Q: The target is an 8-oxo-dGTP diphosphatase from unclassified Elusimicrobiota, possibly just one domain of it.

Target sequence: MRQVALAIIRKKGKYLVEKYKDDISGIYFYKFMGGGIEEGETPQKALEREIREELKSEITSISEPQICEDEFTYLGIKREIKAFLMEAEFKNEDDYDFSQKLVYSPEGKFLSIAMWKSIEEIKAEGLQLYPRSVADKLK

Starting minibinder: GLSDRERRLLDRLRAAVDEPDPAEFVAILAAVPNPEISPEAWEVVFELADEVNARYRARYGDRDDPP

Backbone model:
Amino acid sequence: MRQVALAIIRKKGKYLVEKYKDDISGIYFYKFMGGGIEEGETPQKALEREIREELKSEITSISEPQICEDEFTYLGIKREIKAFLMEAEFKNEDDYDFSQKLVYSPEGKFLSIAMWKSIEEIKAEGLQLYPRSVADKLK
Amino acid sequence: GLSDRERRLLDRLRAAVDEPDPAEFVAILAAVPNPEISPEAWEVVFELADEVNARYRARYGDRDDPP
């Protein structure tokens, strides 16, 4: 089961999320920022590395992980993940200053758009935010 | 509608979609202050970014891991 570290970062009632398209289904979805935990890496270190790679940003005030599992279909394949959710803040206040931002990691080779969304806004679009169990609990 | 400035930005991004490496696409967007891109223009950027992803995948293979 793939293990991922994900950040819950807030800005005035909204959450930092990224929007992706499933090229097979044609459906868009949202996820929290982050990525895979490497062997020997703590969830916190993985999150710091991913945010640094994706956003060129440092994070601080990183909480203890909340663990959840999720299942979804992506590119026609059923996937299972174990997610380590951590609340965090940007260390530099200037890093909050964007409405939307293109995300690209040289290792990832794929693009997404980071943005600030409330749970209500995502729900109104009719799209899913992953992991679902966490999205259902946030306000 | 899109402004003339936004149309020119999107034309540059469209041309960069054909590049084998997404670095040029990324650099063009990084040079534009975020508040100067309208929601309508961001929708087009989204579509172009998806095309970049699809071209990269077709050229260099799929990644099995979800984003």

A: Every structure and binding effect discussed here is computed, not measured.

Q: The first step is V26H, in the binder's second helix, where valine rests against target L102 and Y104. What happens?

A: The modelled interface improves greatly, and H26 enters the working design. Histidine keeps those contacts, reaches target V103 and forms a hydrogen bond to the L102 backbone. Nearby, binder P22 and A23 gain contacts, although N34 loses a hydrogen bond to target S99. The likely advantage is a ring that can both lie against the target's strand and bond to it, which valine's side chain cannot do.

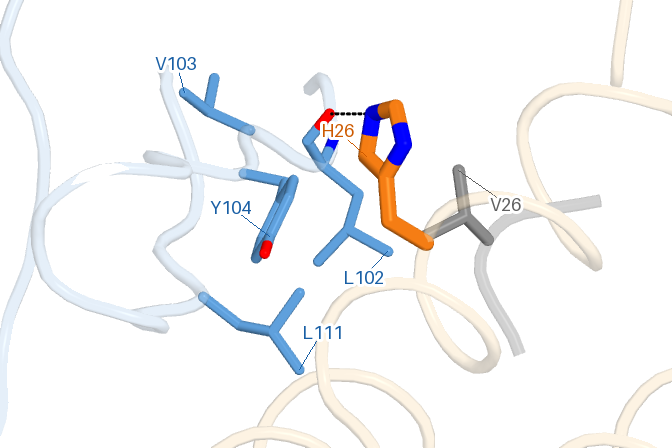
V26H beside target L102, V103, Y104 and L111, with the old side chain gray, the new one orange and target residues blue. Only one of the repeated predictions is pictured each time, with dashes for its possible hydrogen bonds; a bond that most other predictions lack is treated as absent in the text.

Q: In the binder's third helix, F46 touches target K19, Y28 and I113. How does F46Q fare?

A: It is computed to be favorable, so Q46 joins H26 in the working design. Glutamine retains Y28 and I113 but gives up K19, while binder D50 gains further contact with Y28. A flexible polar side chain may suit this partly polar patch better than a bulky ring.

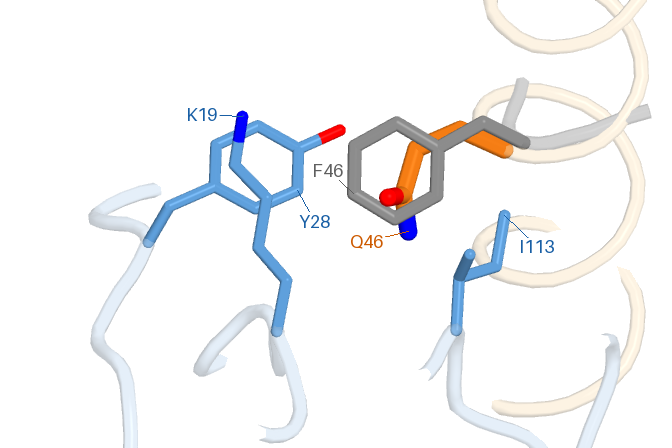
F46Q with target K19, Y28 and I113.

Q: Binder D50 lies against target K21 and Y28 and hydrogen-bonds to that tyrosine. What does D50A do?

A: It is predicted to be tolerated, with no real gain, so D50 stays. Alanine keeps only the K21 contact, and binder Q46 now reaches target K19. The hydrogen bond seems dispensable, or its loss is offset.

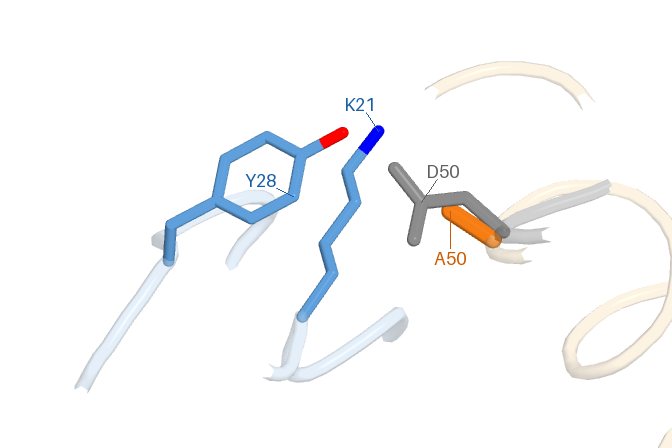
D50A with target K21 and Y28.

Q: Next door, binder A49 sits against target L111. What about A49E?

A: The modelled interface deteriorates sharply, and the substitution is dropped. The variant has no reliable placement on the target, so its contacts cannot be read. Plausibly, a long, charged side chain finds neither room nor a partner beside the leucine.

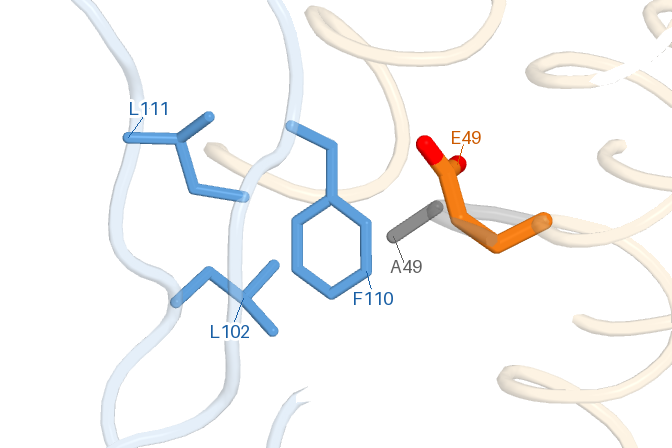
A49E with target L102, F110 and L111.

Q: Farther along that helix, Y56 leans on target K109. What comes of Y56S?

A: The prediction is essentially unchanged, and the working design keeps Y56. Serine hydrogen-bonds to the K109 backbone, and binder D21 and Y60 also engage that lysine. Meanwhile, binder D65 loses its salt bridge to target R2. These gains and losses may cancel.

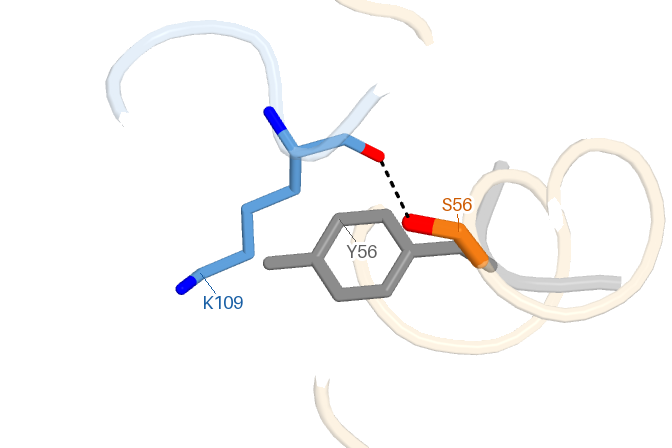
Y56S with target K109.

Q: The binder's tail ends in P67, which nestles among target Y20, F29 and Y74. How does P67E compare?

A: It is computed to be neutral and is not adopted. Glutamate leaves the aromatic rings and only grazes target R2 and K31, and the salt bridge from binder D65 to R2 disappears. That so much can go at so little cost suggests the tail contributes little.

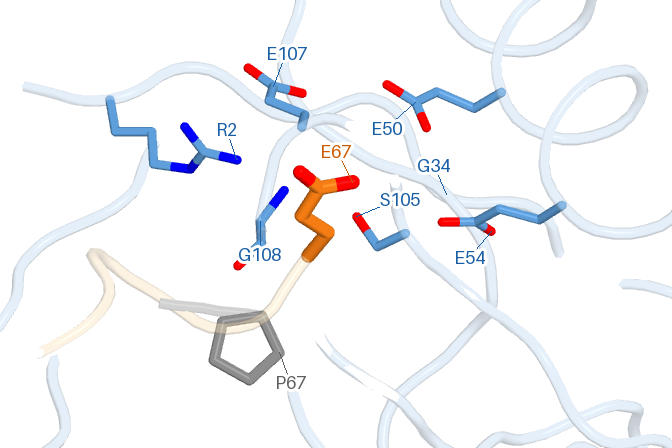
P67E with target R2, G34, E50, E54, S105, E107 and G108.

Q: Binder P22, in the second helix, meets target Y104, K109 and L111. What is the effect of P22F?

A: It is predicted to be highly damaging, so proline remains. Phenylalanine keeps those partners and adds target F110, but binder A23 loses Y104 and binder W42 loses L102. The large ring may nudge the helices out of their fit, and proline may also help shape this end of the helix. A side chain that touches more does not necessarily make a better design.

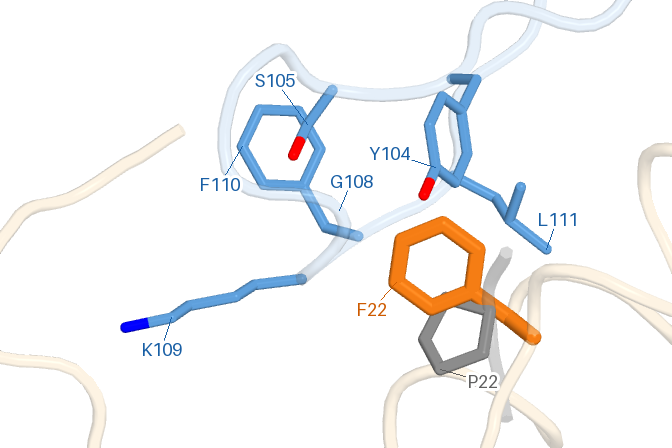
P22F with target Y104, S105, G108, K109, F110 and L111.

Q: Back at binder A49, against target L111, what does A49S give?

A: Serine is predicted to be tolerated, without enough benefit to replace alanine. It preserves the L111 contact. Since a small hydroxyl is accepted, the trouble with glutamate probably lies in size or charge more than in polarity itself.

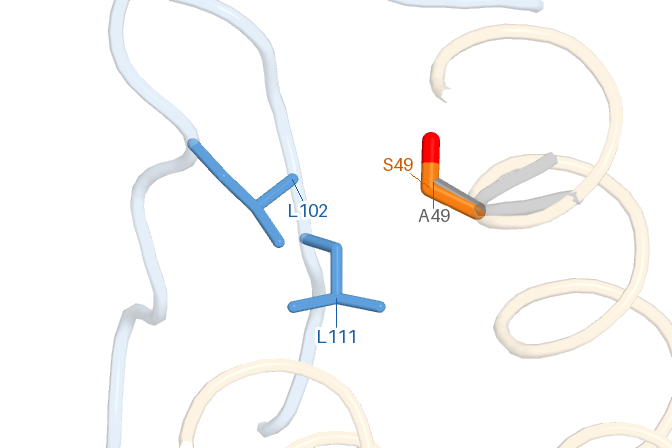
A49S with target L102 and L111.

Q: Binder H26 bonds to the backbone of target L102 and lies along L102, V103 and Y104. How does H26W turn out?

A: It is computed to be strongly unfavorable, and histidine stays. No dependable bound arrangement emerges. Tryptophan also carries a ring NH, but its larger ring system probably cannot fit where histidine does or offer that donor at the same angle.

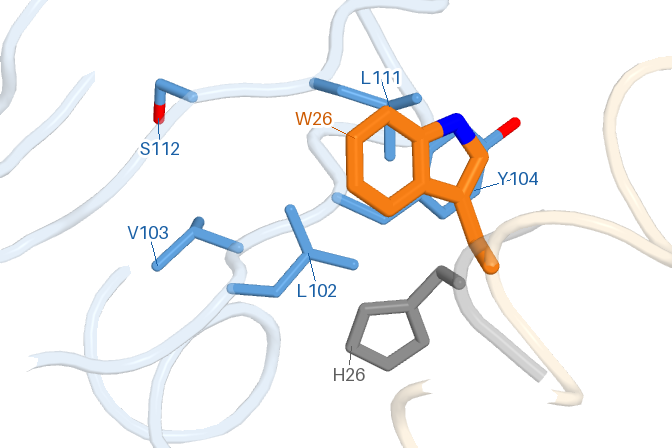
H26W laid onto the earlier design's pose, with target L102, V103, Y104, L111 and S112.

Q: And A49N, again replacing the binder methyl group that touches target L111?

A: The modelled interface deteriorates severely, so A49 is retained. The binder's position on the target becomes uncertain. Asparagine is uncharged, yet fares poorly like glutamate, while alanine and serine both fit. Limited space is the simplest explanation for the whole series.

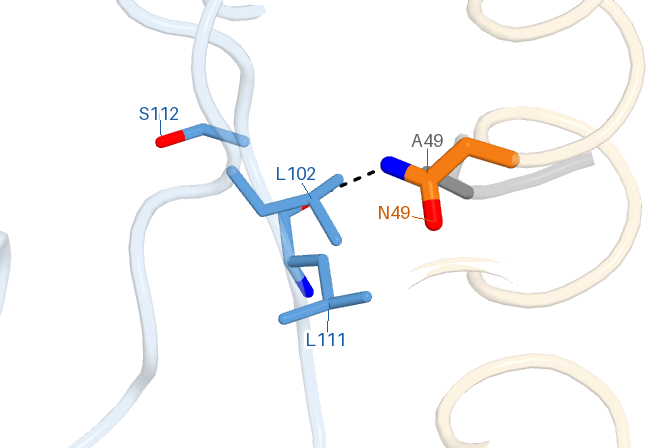
A49N with target L102, L111 and S112.

Q: Binder A54, in the third helix, only brushes target D23. What follows from A54R?

A: Little changes in the prediction, and the working design stays as it is. Arginine makes fuller contact with D23, but no salt bridge appears despite the opposite charges. This position seems to lie at the rim, with room for a long side chain and little reward for it.

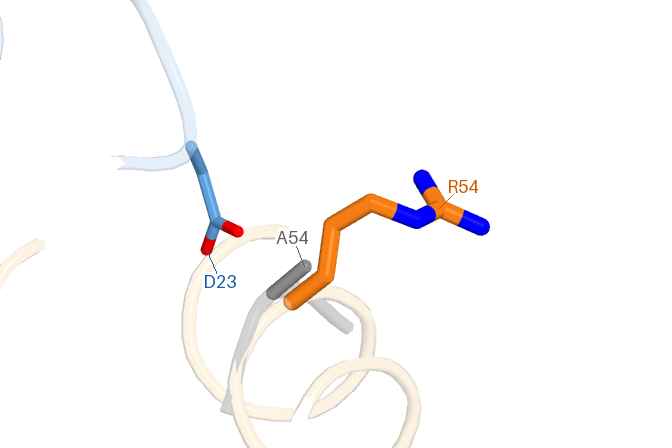
A54R with target D23.

Q: What about A54G, at that same light contact with target D23?

A: Glycine is predicted to be very damaging and is discarded. The variant finds no trustworthy binding position, which the loss of so faint a contact does not explain. Glycine's flexibility may destabilize the helix, whereas alanine and arginine both favor helical structure.

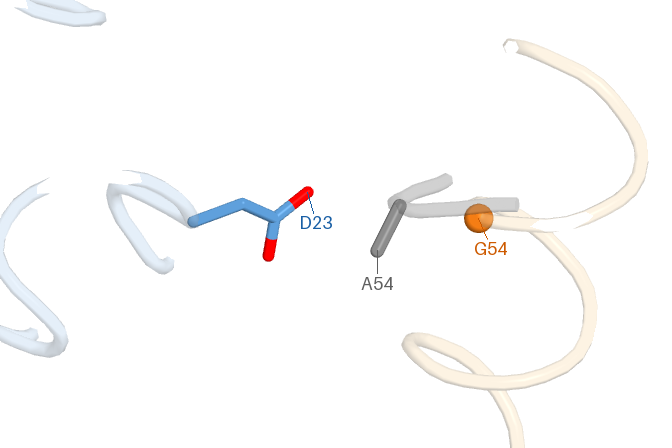
A54G with target D23.

Q: Returning to binder P67 and its neighbors, target Y20, F29 and Y74, what does P67I do?

A: It is computed to make no appreciable difference, so proline is kept. Isoleucine contacts target F29, K31, F72 and Y74, and its backbone hydrogen-bonds to R2. Binder D65 trades its salt bridge with R2 for one with target R79. The tail apparently has alternative arrangements of similar worth.

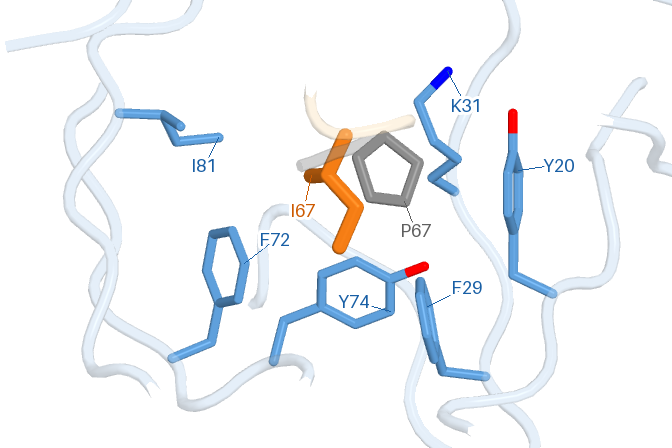
P67I with target Y20, F29, K31, F72, Y74 and I81.

Q: And if P67D replaces that proline among the target's aromatic rings?

A: Aspartate is predicted to be tolerated but brings no advantage, and it is left out. It merely skims the target around R2, V4, K31 and I81, and binder P66 loses side-chain contact with R2. With acidic and hydrophobic residues faring alike, position 67 appears to impose little preference.

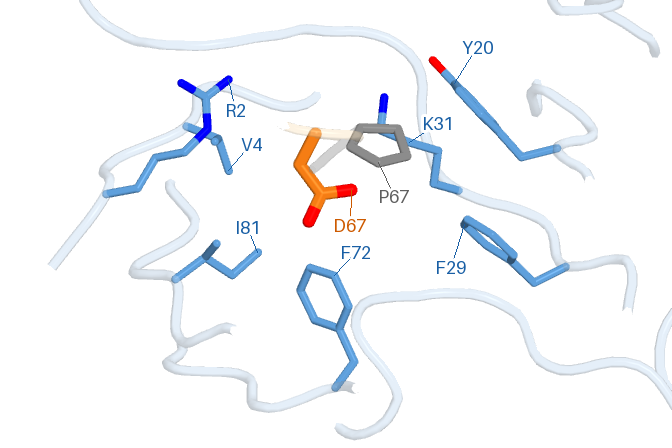
P67D with target R2, V4, Y20, F29, K31, F72 and I81.

Q: Binder N53, in the third helix, touches target F110 and L111 and hydrogen-bonds to the L111 backbone. What is the result of N53K?

A: The modelled interface deteriorates badly, and N53 stays. The complex is too uncertain to assign new contacts. Asparagine's short amide is well suited to pairing with an exposed strand backbone. Lysine probably overshoots that partner and brings a charge into a close-fitting spot.

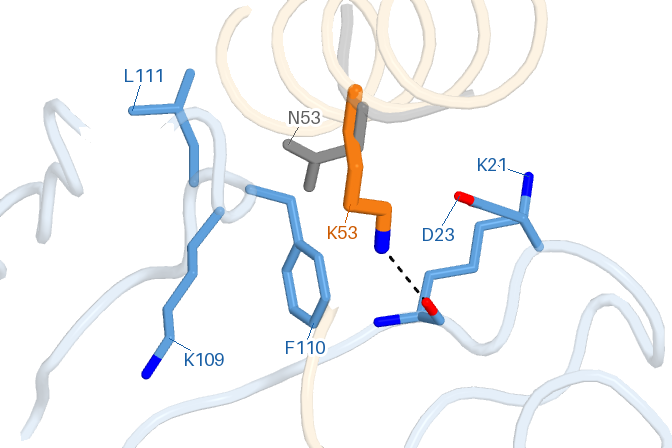
N53K with target K21, D23, K109, F110 and L111.

Q: In the binder's tail, R63 makes only glancing contact with target G108. How does R63L do?

A: The computed effect is negligible, so arginine remains. Leucine settles against target G108 and K109, but this peripheral contact is perhaps too exposed to count for much.

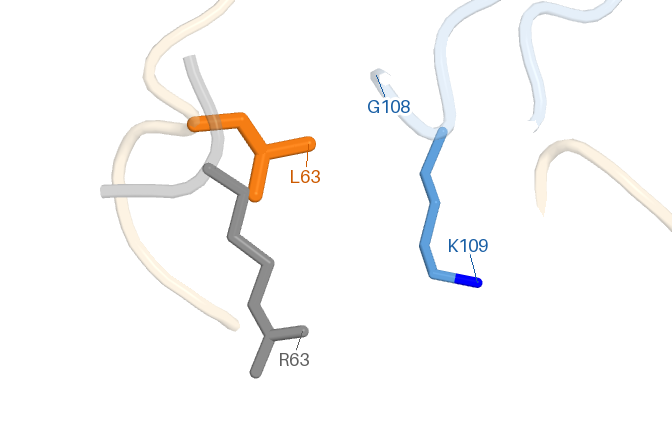
R63L with target G108 and K109.

Q: Binder W42, in the third helix, spans target Q100, K101, L102 and I113. What happens with W42S?

A: It is computed to be markedly unfavorable, and tryptophan is kept. Serine hydrogen-bonds to Q100 and still touches I113, but the binder shifts. Binder P22 loses target Y104, K109 and L111, while binder L29 and A30 move onto Y104. The broad tryptophan ring likely holds the binder in register, a job that one small polar contact cannot take over.

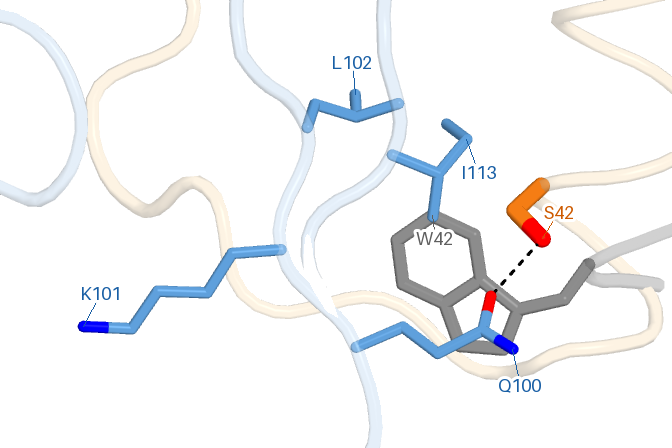
W42S with target Q100, K101, L102 and I113.

Q: Which design comes out best overall?

A: The one carrying V26H and F46Q. It is predicted to be far more favorable than the start, and its interface is modelled with confidence.

Final sequence: GLSDRERRLLDRLRAAVDEPDPAEFHAILAAVPNPEISPEAWEVVQELADEVNARYRARYGDRDDPP

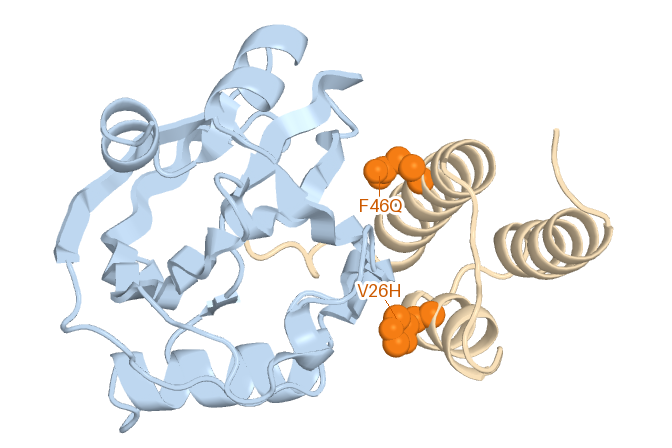
The whole final complex, with the target pale blue, the binder pale orange and the side chains that differ from the start as orange spheres.

Q: What does this target want from a binder?

A: The predictions favor two helices fitted closely against the target's strands around L102, Y104, L111 and I113. Hydrogen bonds to the target backbone appear especially valuable there, with binder histidine 26 reaching L102 and asparagine 53 reaching L111. Around them, the models favor a broad aromatic at binder position 42, a compact proline at 22, alanine or serine at 49, and glutamine over phenylalanine at 46. Binder F25, L29 and V52 add hydrophobic contact with target L102 or L111, though no substitution tests their importance.

Binder positions 50, 56, 63 and 67 accept the changes tried, with no predicted gain, and 54 accepts alanine or arginine. The predictions argue against bulky rings at 22 and 26, side chains larger than serine at 49, lysine at 53, a small residue in place of W42, and glycine within the helix at 54.